# Antibody Fv variants against a thermonuclease family protein

Target, a thermonuclease family protein from Alphaproteobacteria: MTCIVDGDTFWLDGQKVRVADINTPEISRPRCALEKAKGDKATARMMQLLNQGPFELARNGRDEDRHGRKLRIVMRGGQSLGDTLIQEGLAEPWIGRRKNWC

Starting Fv, numbered sequentially along each chain: VH: QVQLVQSGSELKKPGASVKVSCKASEYTFTDLIINWVKQAPGQGFEWMGWIFGDSGKPTYAQGFTGRFVFSLDTSVSTAYLQISSLKAEDTATYYCANEVSLYLDYWGQGTTVTVSS VL: DVVMTQTPPSLPVNPGEPASISCRSSQSLLLLEEDNLLHWYLQKPGQSPQLLIYKASNRASGVPDRFSGSGSGTDFTLKISWVEAEDVGVYFCSQSLNPPPTFGGGTKLEIK

Co-folded model of the target and the binder:
């Protein structure tokens, strides 16, 4: 059972997954209207991508963050779904901290 | 409330190019997400894609990945739609529209492009 | 692509009477078990579209309260509790959950 939370976070079978290779704009506590708008687009797009078919979860380092979320890269046919969001301007590569989307 | 004013209607021959402008006012241009929408005569709307006002990064609908180019000039708060190698099927009214939270809150007045021999 | 089916395609109505327009999507438009990404626009004669209802049931600024939207998932309705002459035009539903955003075929509202 896959349930979207935002552009880089979703539930899979009762486990919360953080998409480890990207950062997406915030939708709960956005810093500006543009961050909210981009975050909403990223959320809808990731939901669509996850629902288009099977995907694989790959590790890239630690298994979980300090909040117990599984840290995974989401792959389909050798391609990262996070990279798709980056190409569309809806995400940035994760560099260890959140980007200022304003 | 953002205001979007588009360039005037154009009559073109097949094979020519057209560049439609969409000037934004009453808002910070770099905060906008400008969508382009096509309405062929007597038809409904077809989404063409969007461009971010801050980065100028475009996304195109599948049917609009070739002859269609979105661009910006932030110095004059203007977005552009360029259509090259015009075909009769490009005859339509083209709208720019601002996007907020996955809906289009304000539309430009439209620019009618007519392609005829 | 998500198919949006509007009915009726033409809707003649006497002034002062109610009107109802249906929009059905080929897929659920519900996001986060909360927001239905279905929107209604009105294109009055000779004008560009204007937003009426966003996220199924939220009236846009300046839209009279005789307009209301309802529905969830795949079935949505726009209601006008009483029609006025200024309501003439073509009404379009649109979904924005599943790229590409898609539009219904439109409902032409006319005064009888």
């Amino acid at each position: 059972m896959t349930c979207i939370v935002d552009g880089d976070t979703f539930w899979l079978d009762g486990q919360k997954v953080r998409v480890a290779d990207i950062n997406t704009p915030e939708i709960s506590r956005p810093r500006c209207a543009l961050e909210k708008a981009k975050g909403d687009k990223a959320t809808a797009r990731m939901m669509q991508l996850l629902n288009q078919g099977p995907f694989e979860l790959a590790r890239n380092g630690r298994d979980e963050d300090r909040h117990g979320r599984k840290l995974r890269i989401v792959m389909r046919g050798g391609q990262s779904l996070g990279d798709t969001l980056i190409q569309e301007g809806l995400a940035e590569p994760w560099i260890g901290r959140r980007k200022n989307w304003c | 409330q953002v205001q979007l004013v588009q360039s005037g209607s154009e009559l073109k021959k097949p094979g020519a190019s057209v560049k439609v402008s969409c000037k934004a006012s009453e808002y910070t241009f770099t905060d906008l997400i400008i969508n382009w929408v096509k309405q062929a005569p007597g038809q409904g709307f077809e989404w063409m894609g969007w461009i971010f006002g801050d980065s100028g990064k475009p996304t195109y609908a599948q049917g609009f990945t070739g002859r269609f180019v979105f661009s910006l000039d932030t110095s004059v708060s203007t977005a552009y739609l360029q259509i090259s190698s015009l075909k009769a099927e490009d005859t339509a009214t083209y709208y720019c529209a601002n996007e907020v939270s996955l809906y289009l809150d304000y539309w430009g007045q439209g620019t009618t492009v007519t392609v005829s021999s | 692509d998500v198919v949006m089916t509007q009915t009726p395609p033409s809707l003649p109505v006497n002034p002062g009477e109610p009107a109802s327009i249906s929009c059905r999507s080929s897929q659920s438009l519900l996001l986060l078990e909360e927001d239905n990404l279905l929107h209604w626009y009105l294109q009055k004669p000779g004008q560009s579209p204007q937003l009426l209802i966003y996220k199924a049931s939220n009236r846009a600024s300046g839209v009279p309260d005789r307009f209301s939207g309802s529905g969830s998932g795949t079935d949505f309705t726009l209601k006008i509790s009483w029609v006025e002459a200024e309501d003439v035009g073509v009404y379009f539903c649109s979904q924005s959950l599943n790229p590409p955003p898609t539009f219904g075929g439109g409902t032409k509202l006319e005064i009888k």

Nothing was assayed; all structures and effects on binding were predicted by a model.

## 1. H:E99K + H:L102I

In the binder's heavy chain (H:, with L: for light and no prefix for the target), H:Glu99 formed a salt bridge with Lys41, while H:Leu102 rested against Asp40 and Lys41. Think of H:E99K + H:L102I, both in CDR-H3, as a predicted downgrade to binding. The pose changed: H:Lys99 hydrogen-bonded to the Ile86 backbone and touched Gln87, and H:Ile102 met Glu88. Repulsion from Lys41 was a plausible cause, though the mutations were not separated.

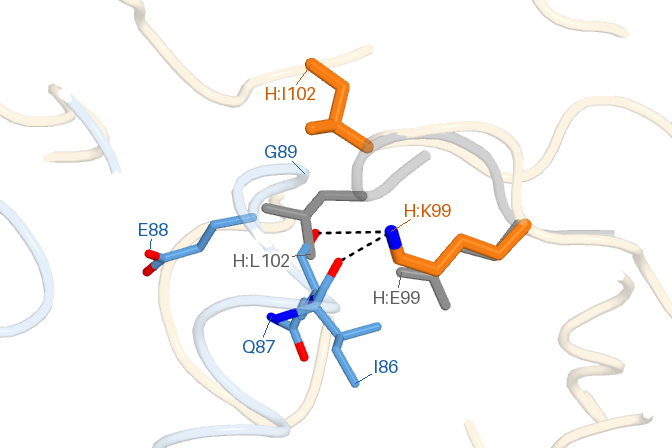
H:E99K + H:L102I near Ile86, Gln87 and Glu88, with the old binder overlaid on the new pose, old side chains gray, new ones orange and target residues blue. Here and below, any dashes link polar atoms that lie close in one sampled model; only those that persist from model to model count as bonds in the text.

## 2. H:I33L + H:F52N

H:Ile33 in CDR-H1 touched Ala37 and Lys41; H:Phe52 in CDR-H2 covered Lys38, Lys41, Gly89 and Leu90. So, this variant versus the baseline: far weaker predicted binding. No reliable pose emerged. Lost nonpolar packing may have been responsible, at either position or both.

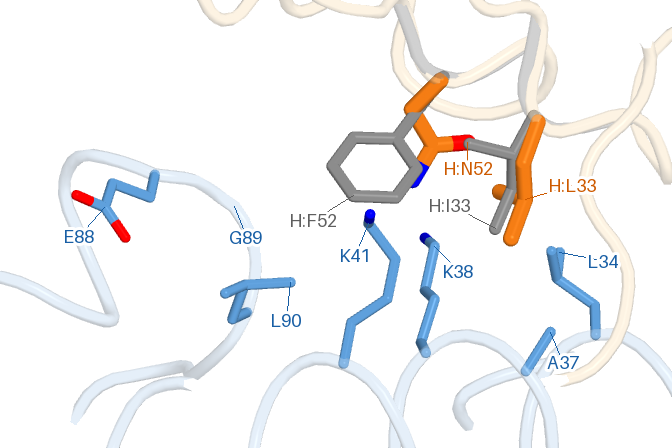
H:I33L + H:F52N overlaid on the earlier pose, near Ala37, Lys38, Lys41, Gly89 and Leu90.

## 3. L:E34K

L:Glu34 in CDR-L1 had no consistent contact with the target. Given L:E34K, the variant was expected to fall short of the baseline in binding. The lysine found no lasting partner either, so contacts did not explain the cost of reversing this charge.

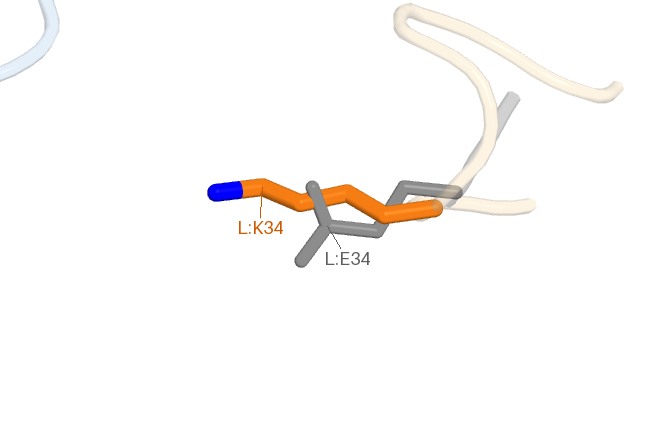
L:E34K, with no target residue close enough to draw.

## 4. H:L102Y + L:P99L

H:Leu102 lay against Asp40 and Lys41, while L:Pro99 in CDR-L3 met Gln48 through packing and a backbone hydrogen bond. The predicted call on this pair: reduced binding. H:Tyr102 touched Asp40 and hydrogen-bonded to its backbone, but left Lys41. L:Leu99 kept the backbone bond and leaned on Arg45. Losing the Lys41 contact may have mattered, but neither mutation was isolated.

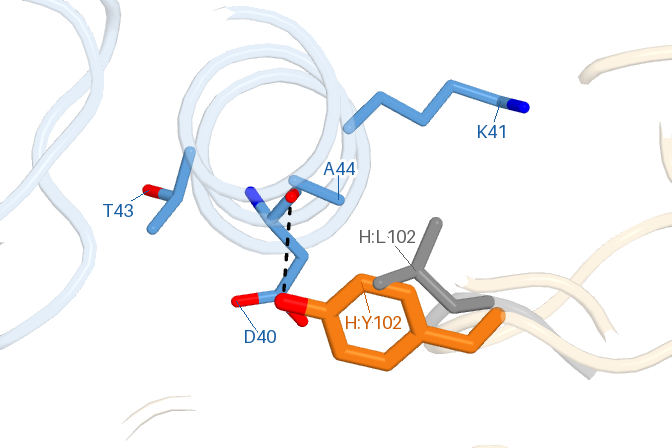
H:L102Y beside Asp40, Lys41, Thr43 and Ala44.

## 5. L:L97F

L:Leu97 in CDR-L3 sat against the helical Met47. As for L:L97F, the modelled binder held the target more loosely. Phenylalanine still reached Met47, and L:Asn98 gained contact with Gln48. The contacts offered no clear explanation; perhaps the rigid ring fitted less comfortably than leucine.

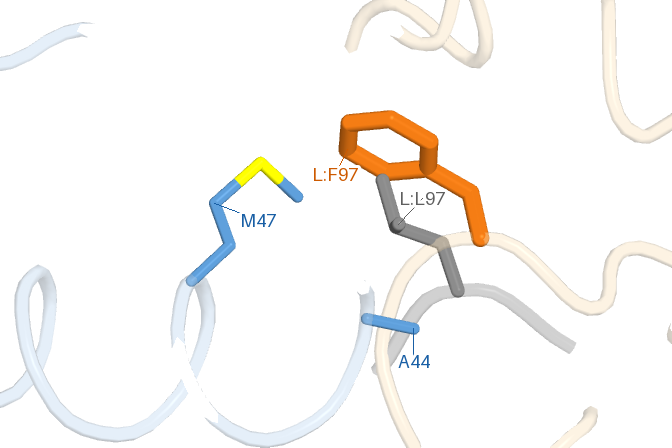
L:L97F beside Ala44 and Met47.

## 6. H:E99L

H:Glu99 packed against Lys41 and paired with its charge. Carrying H:E99L, the binder was predicted to attach far less firmly. It had no dependable pose. Leucine cannot offset a lysine's charge, and together with the first variant this suggested that the salt bridge anchored the complex.

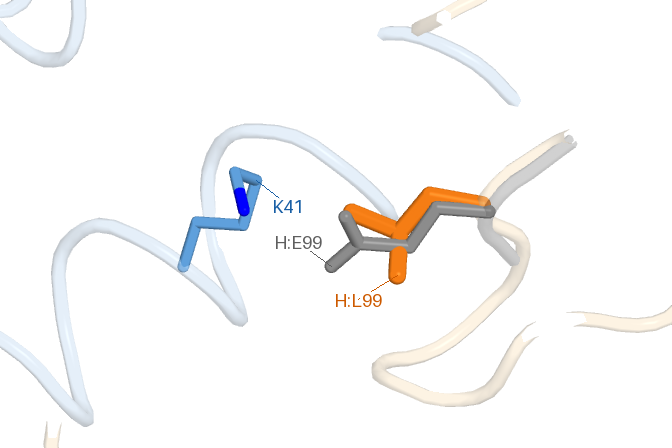
H:E99L overlaid on the earlier pose, beside Lys41.

## 7. L:S96G

L:Ser96 in CDR-L3 made no sustained target contact. Think of L:S96G as a computed upgrade to binding; it became the baseline. Glycine made no such contact either, but H:Leu102 now reached Ala44. Removing the side chain may have let the neighboring loops settle against the target helix.

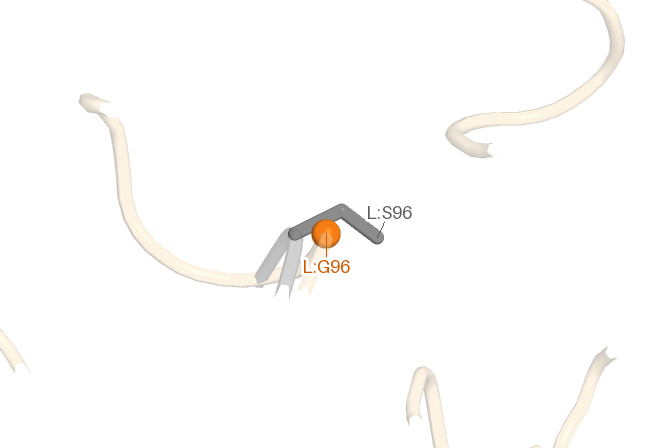
L:S96G, with no target residue within drawing range.

## 8. L:L30V + L:L31F

In CDR-L1, L:Leu30 had no regular target partner, and L:Leu31 touched Met47. So, this variant versus the baseline: tighter predicted binding, and both mutations were carried forward. L:Val30 only grazed Met47, while L:Phe31 spread over Asp40, Thr43 and Ala44. L:Asn98 gained packing and a hydrogen bond with Gln48, and H:Ile33 picked up Lys41. A broad ring probably suited the helix face around the small Ala44, although credit belonged to the pair.

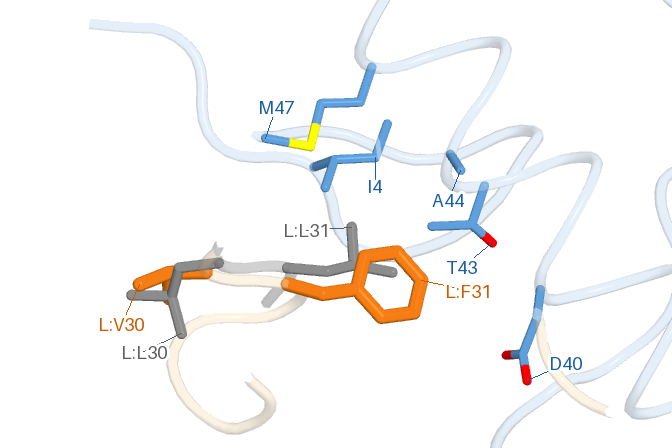
L:L30V + L:L31F near Asp40, Thr43, Ala44 and Met47.

## 9. H:S101L

H:Ser101 in CDR-H3 hydrogen-bonded to Asp40. Given H:S101L, binding was expected to fall below the baseline's. Leucine touched Lys36 instead. H:Leu102 lost Ala44, L:Phe31 lost Asp40, and L:Asn98 lost its hydrogen bond. Nonpolar bulk apparently could not replace a small hydroxyl beside the carboxylate.

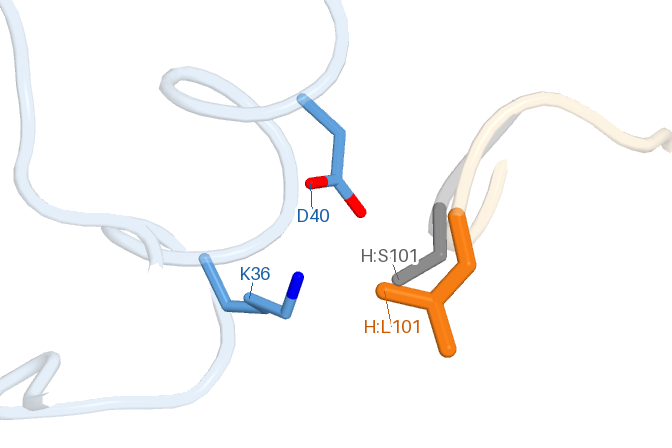
H:S101L beside Lys36 and Asp40.

## 10. H:S101I

The same serine, Asp40's hydrogen-bond partner, became isoleucine. The predicted call: greatly reduced binding. H:Ile101 pressed on Asp40 without the bond, while H:Ile33 lost Ala37 and L:Asn98 lost Gln48. Branching near the backbone may have forced nonpolar atoms against the charge, making this costlier than leucine.

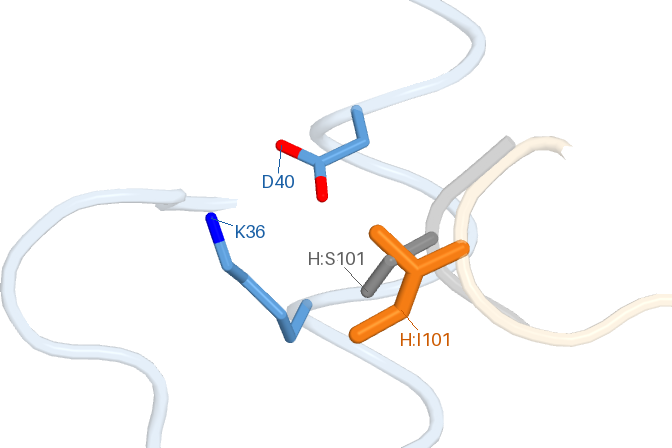
H:S101I beside Lys36 and Asp40.

## 11. H:F52V

In the baseline, H:Phe52 spanned Lys38 on the helix and Gly89 and Leu90 in a loop. As for H:F52V, the modelled binder held the target much more loosely. Valine kept only Gly89, and H:Lys57 lost Glu88. It was probably too short to bridge helix and loop, and new contacts from H:Asp31 to Leu34 and H:Ile33 to Lys38 did not compensate.

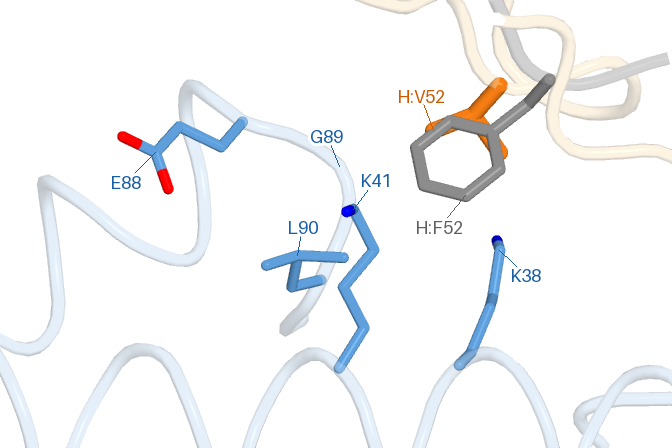
H:F52V near Lys38, Glu88, Gly89 and Leu90.

## 12. H:F52L + L:F31L

H:Phe52 touched Lys38, Gly89 and Leu90; L:Phe31 covered Asp40, Thr43 and Ala44. Carrying both leucines, the binder was predicted to attach less firmly. H:Leu52 kept Lys38 and Gly89 but missed Leu90, and L:Leu31 met Thr43 and Met47. H:Lys57 lost Glu88 and Gly89, and the L:Asn98 hydrogen bond disappeared. The rings likely filled these sites better, though their separate contributions were unresolved.

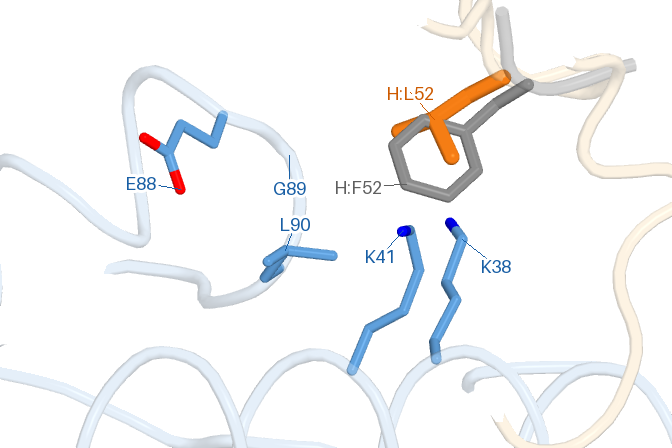
H:F52L near Lys38, Gly89 and Leu90.

## 13. L:N98T

L:Asn98 in CDR-L3 touched Gln48 and hydrogen-bonded to it. Think of L:N98T as roughly neutral for predicted binding; the baseline kept asparagine. Threonine retained the packing without the bond, suggesting that this bond contributed little.

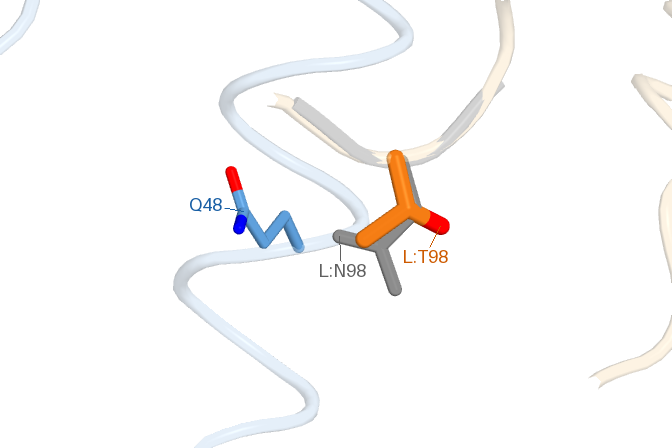
L:N98T beside Gln48.

## 14. H:D54I

H:Asp54 in CDR-H2 formed a salt bridge with Lys38. So, H:D54I versus the baseline: far weaker computed binding. Isoleucine lay against Leu34 instead, H:Lys57 lost Gln87 and Glu88, and H:Ser101 lost its bond to Asp40. The charge pair probably helped hold the surrounding interface in position.

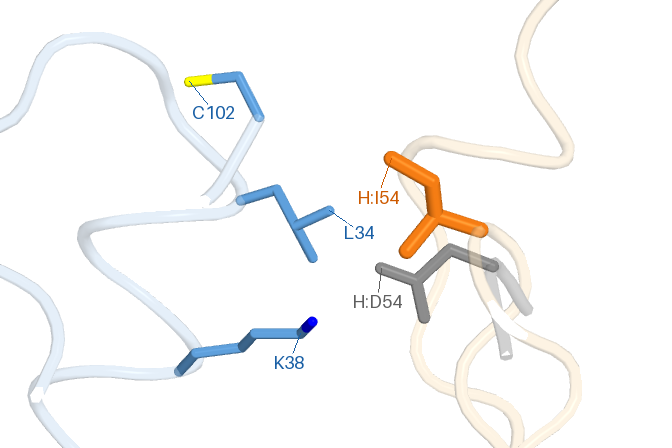
H:D54I near Leu34, Lys38 and Cys102.

## 15. H:F52H

H:Phe52 again started against Lys38, Gly89 and Leu90. Given H:F52H, the variant was expected to fall far short of the baseline in binding. Histidine touched Leu34 and Lys38 and hydrogen-bonded to the latter, but left the target loop. H:Lys57 also lost Gln87, Glu88 and Gly89. Like the other replacements here, this pointed to a need for a large nonpolar ring, which an added hydrogen bond did not meet.

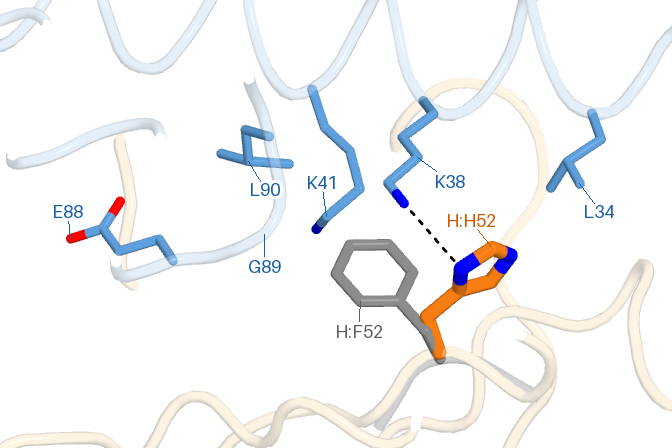
H:F52H near Leu34, Lys38, Gly89 and Leu90.

## 16. L:P99I

L:Pro99 rested on Gln48 and made a backbone hydrogen bond to it. The predicted call on L:P99I: enhanced binding, so it joined the baseline. Isoleucine kept the backbone bond but not the packing, H:Ile33 lost Ala37, and L:Asn98 lost its hydrogen bond. These contacts did not explain the gain. Leucine here had been tried only alongside H:L102Y, on an earlier baseline, so it offered no clean comparison.

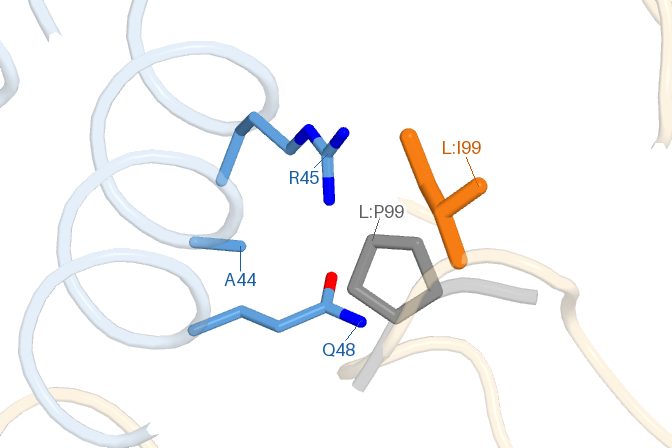
L:P99I near Ala44, Arg45 and Gln48.

## The best design and what the target favors

The best design carried L:L30V + L:L31F + L:S96G + L:P99I, with the heavy chain unchanged. It was predicted to bind far better than the start, with a confidently modelled interface.

Final Fv: VH: QVQLVQSGSELKKPGASVKVSCKASEYTFTDLIINWVKQAPGQGFEWMGWIFGDSGKPTYAQGFTGRFVFSLDTSVSTAYLQISSLKAEDTATYYCANEVSLYLDYWGQGTTVTVSS VL: DVVMTQTPPSLPVNPGEPASISCRSSQSLVFLEEDNLLHWYLQKPGQSPQLLIYKASNRASGVPDRFSGSGSGTDFTLKISWVEAEDVGVYFCSQGLNIPPTFGGGTKLEIK

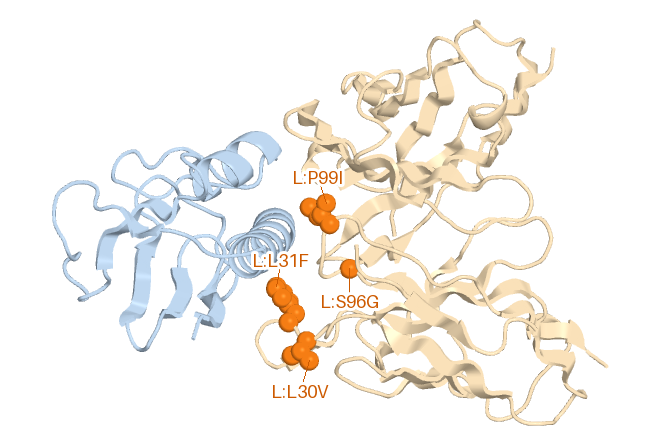
The whole final complex, with the target pale blue, the binder pale orange and side chains that differ from the start as orange spheres.

The predictions favored precise polar partners along the target helix: acids at H:Glu99 and H:Asp54 for Lys41 and Lys38, and a small hydroxyl at H:Ser101 for Asp40. They also favored phenylalanine at H:52, linking that helix to Gly89 and Leu90. Nearby, H:Trp50 covered Lys41 and Leu90, and H:Lys57 bonded to the Ile86 backbone, though neither was varied.

Further along the helix, the preferred design had leucines at H:102 and L:97, a ring at L:31 (introduced with L:Val30), and a backbone bond from L:Ile99 to Gln48. Glycine at L:96 appeared to help indirectly, and L:98 tolerated threonine. The predictions disfavored trading the polar anchors for hydrophobic residues, making H:Phe52 smaller or more polar, enlarging L:Leu97 to phenylalanine, and reversing the charge of L:Glu34.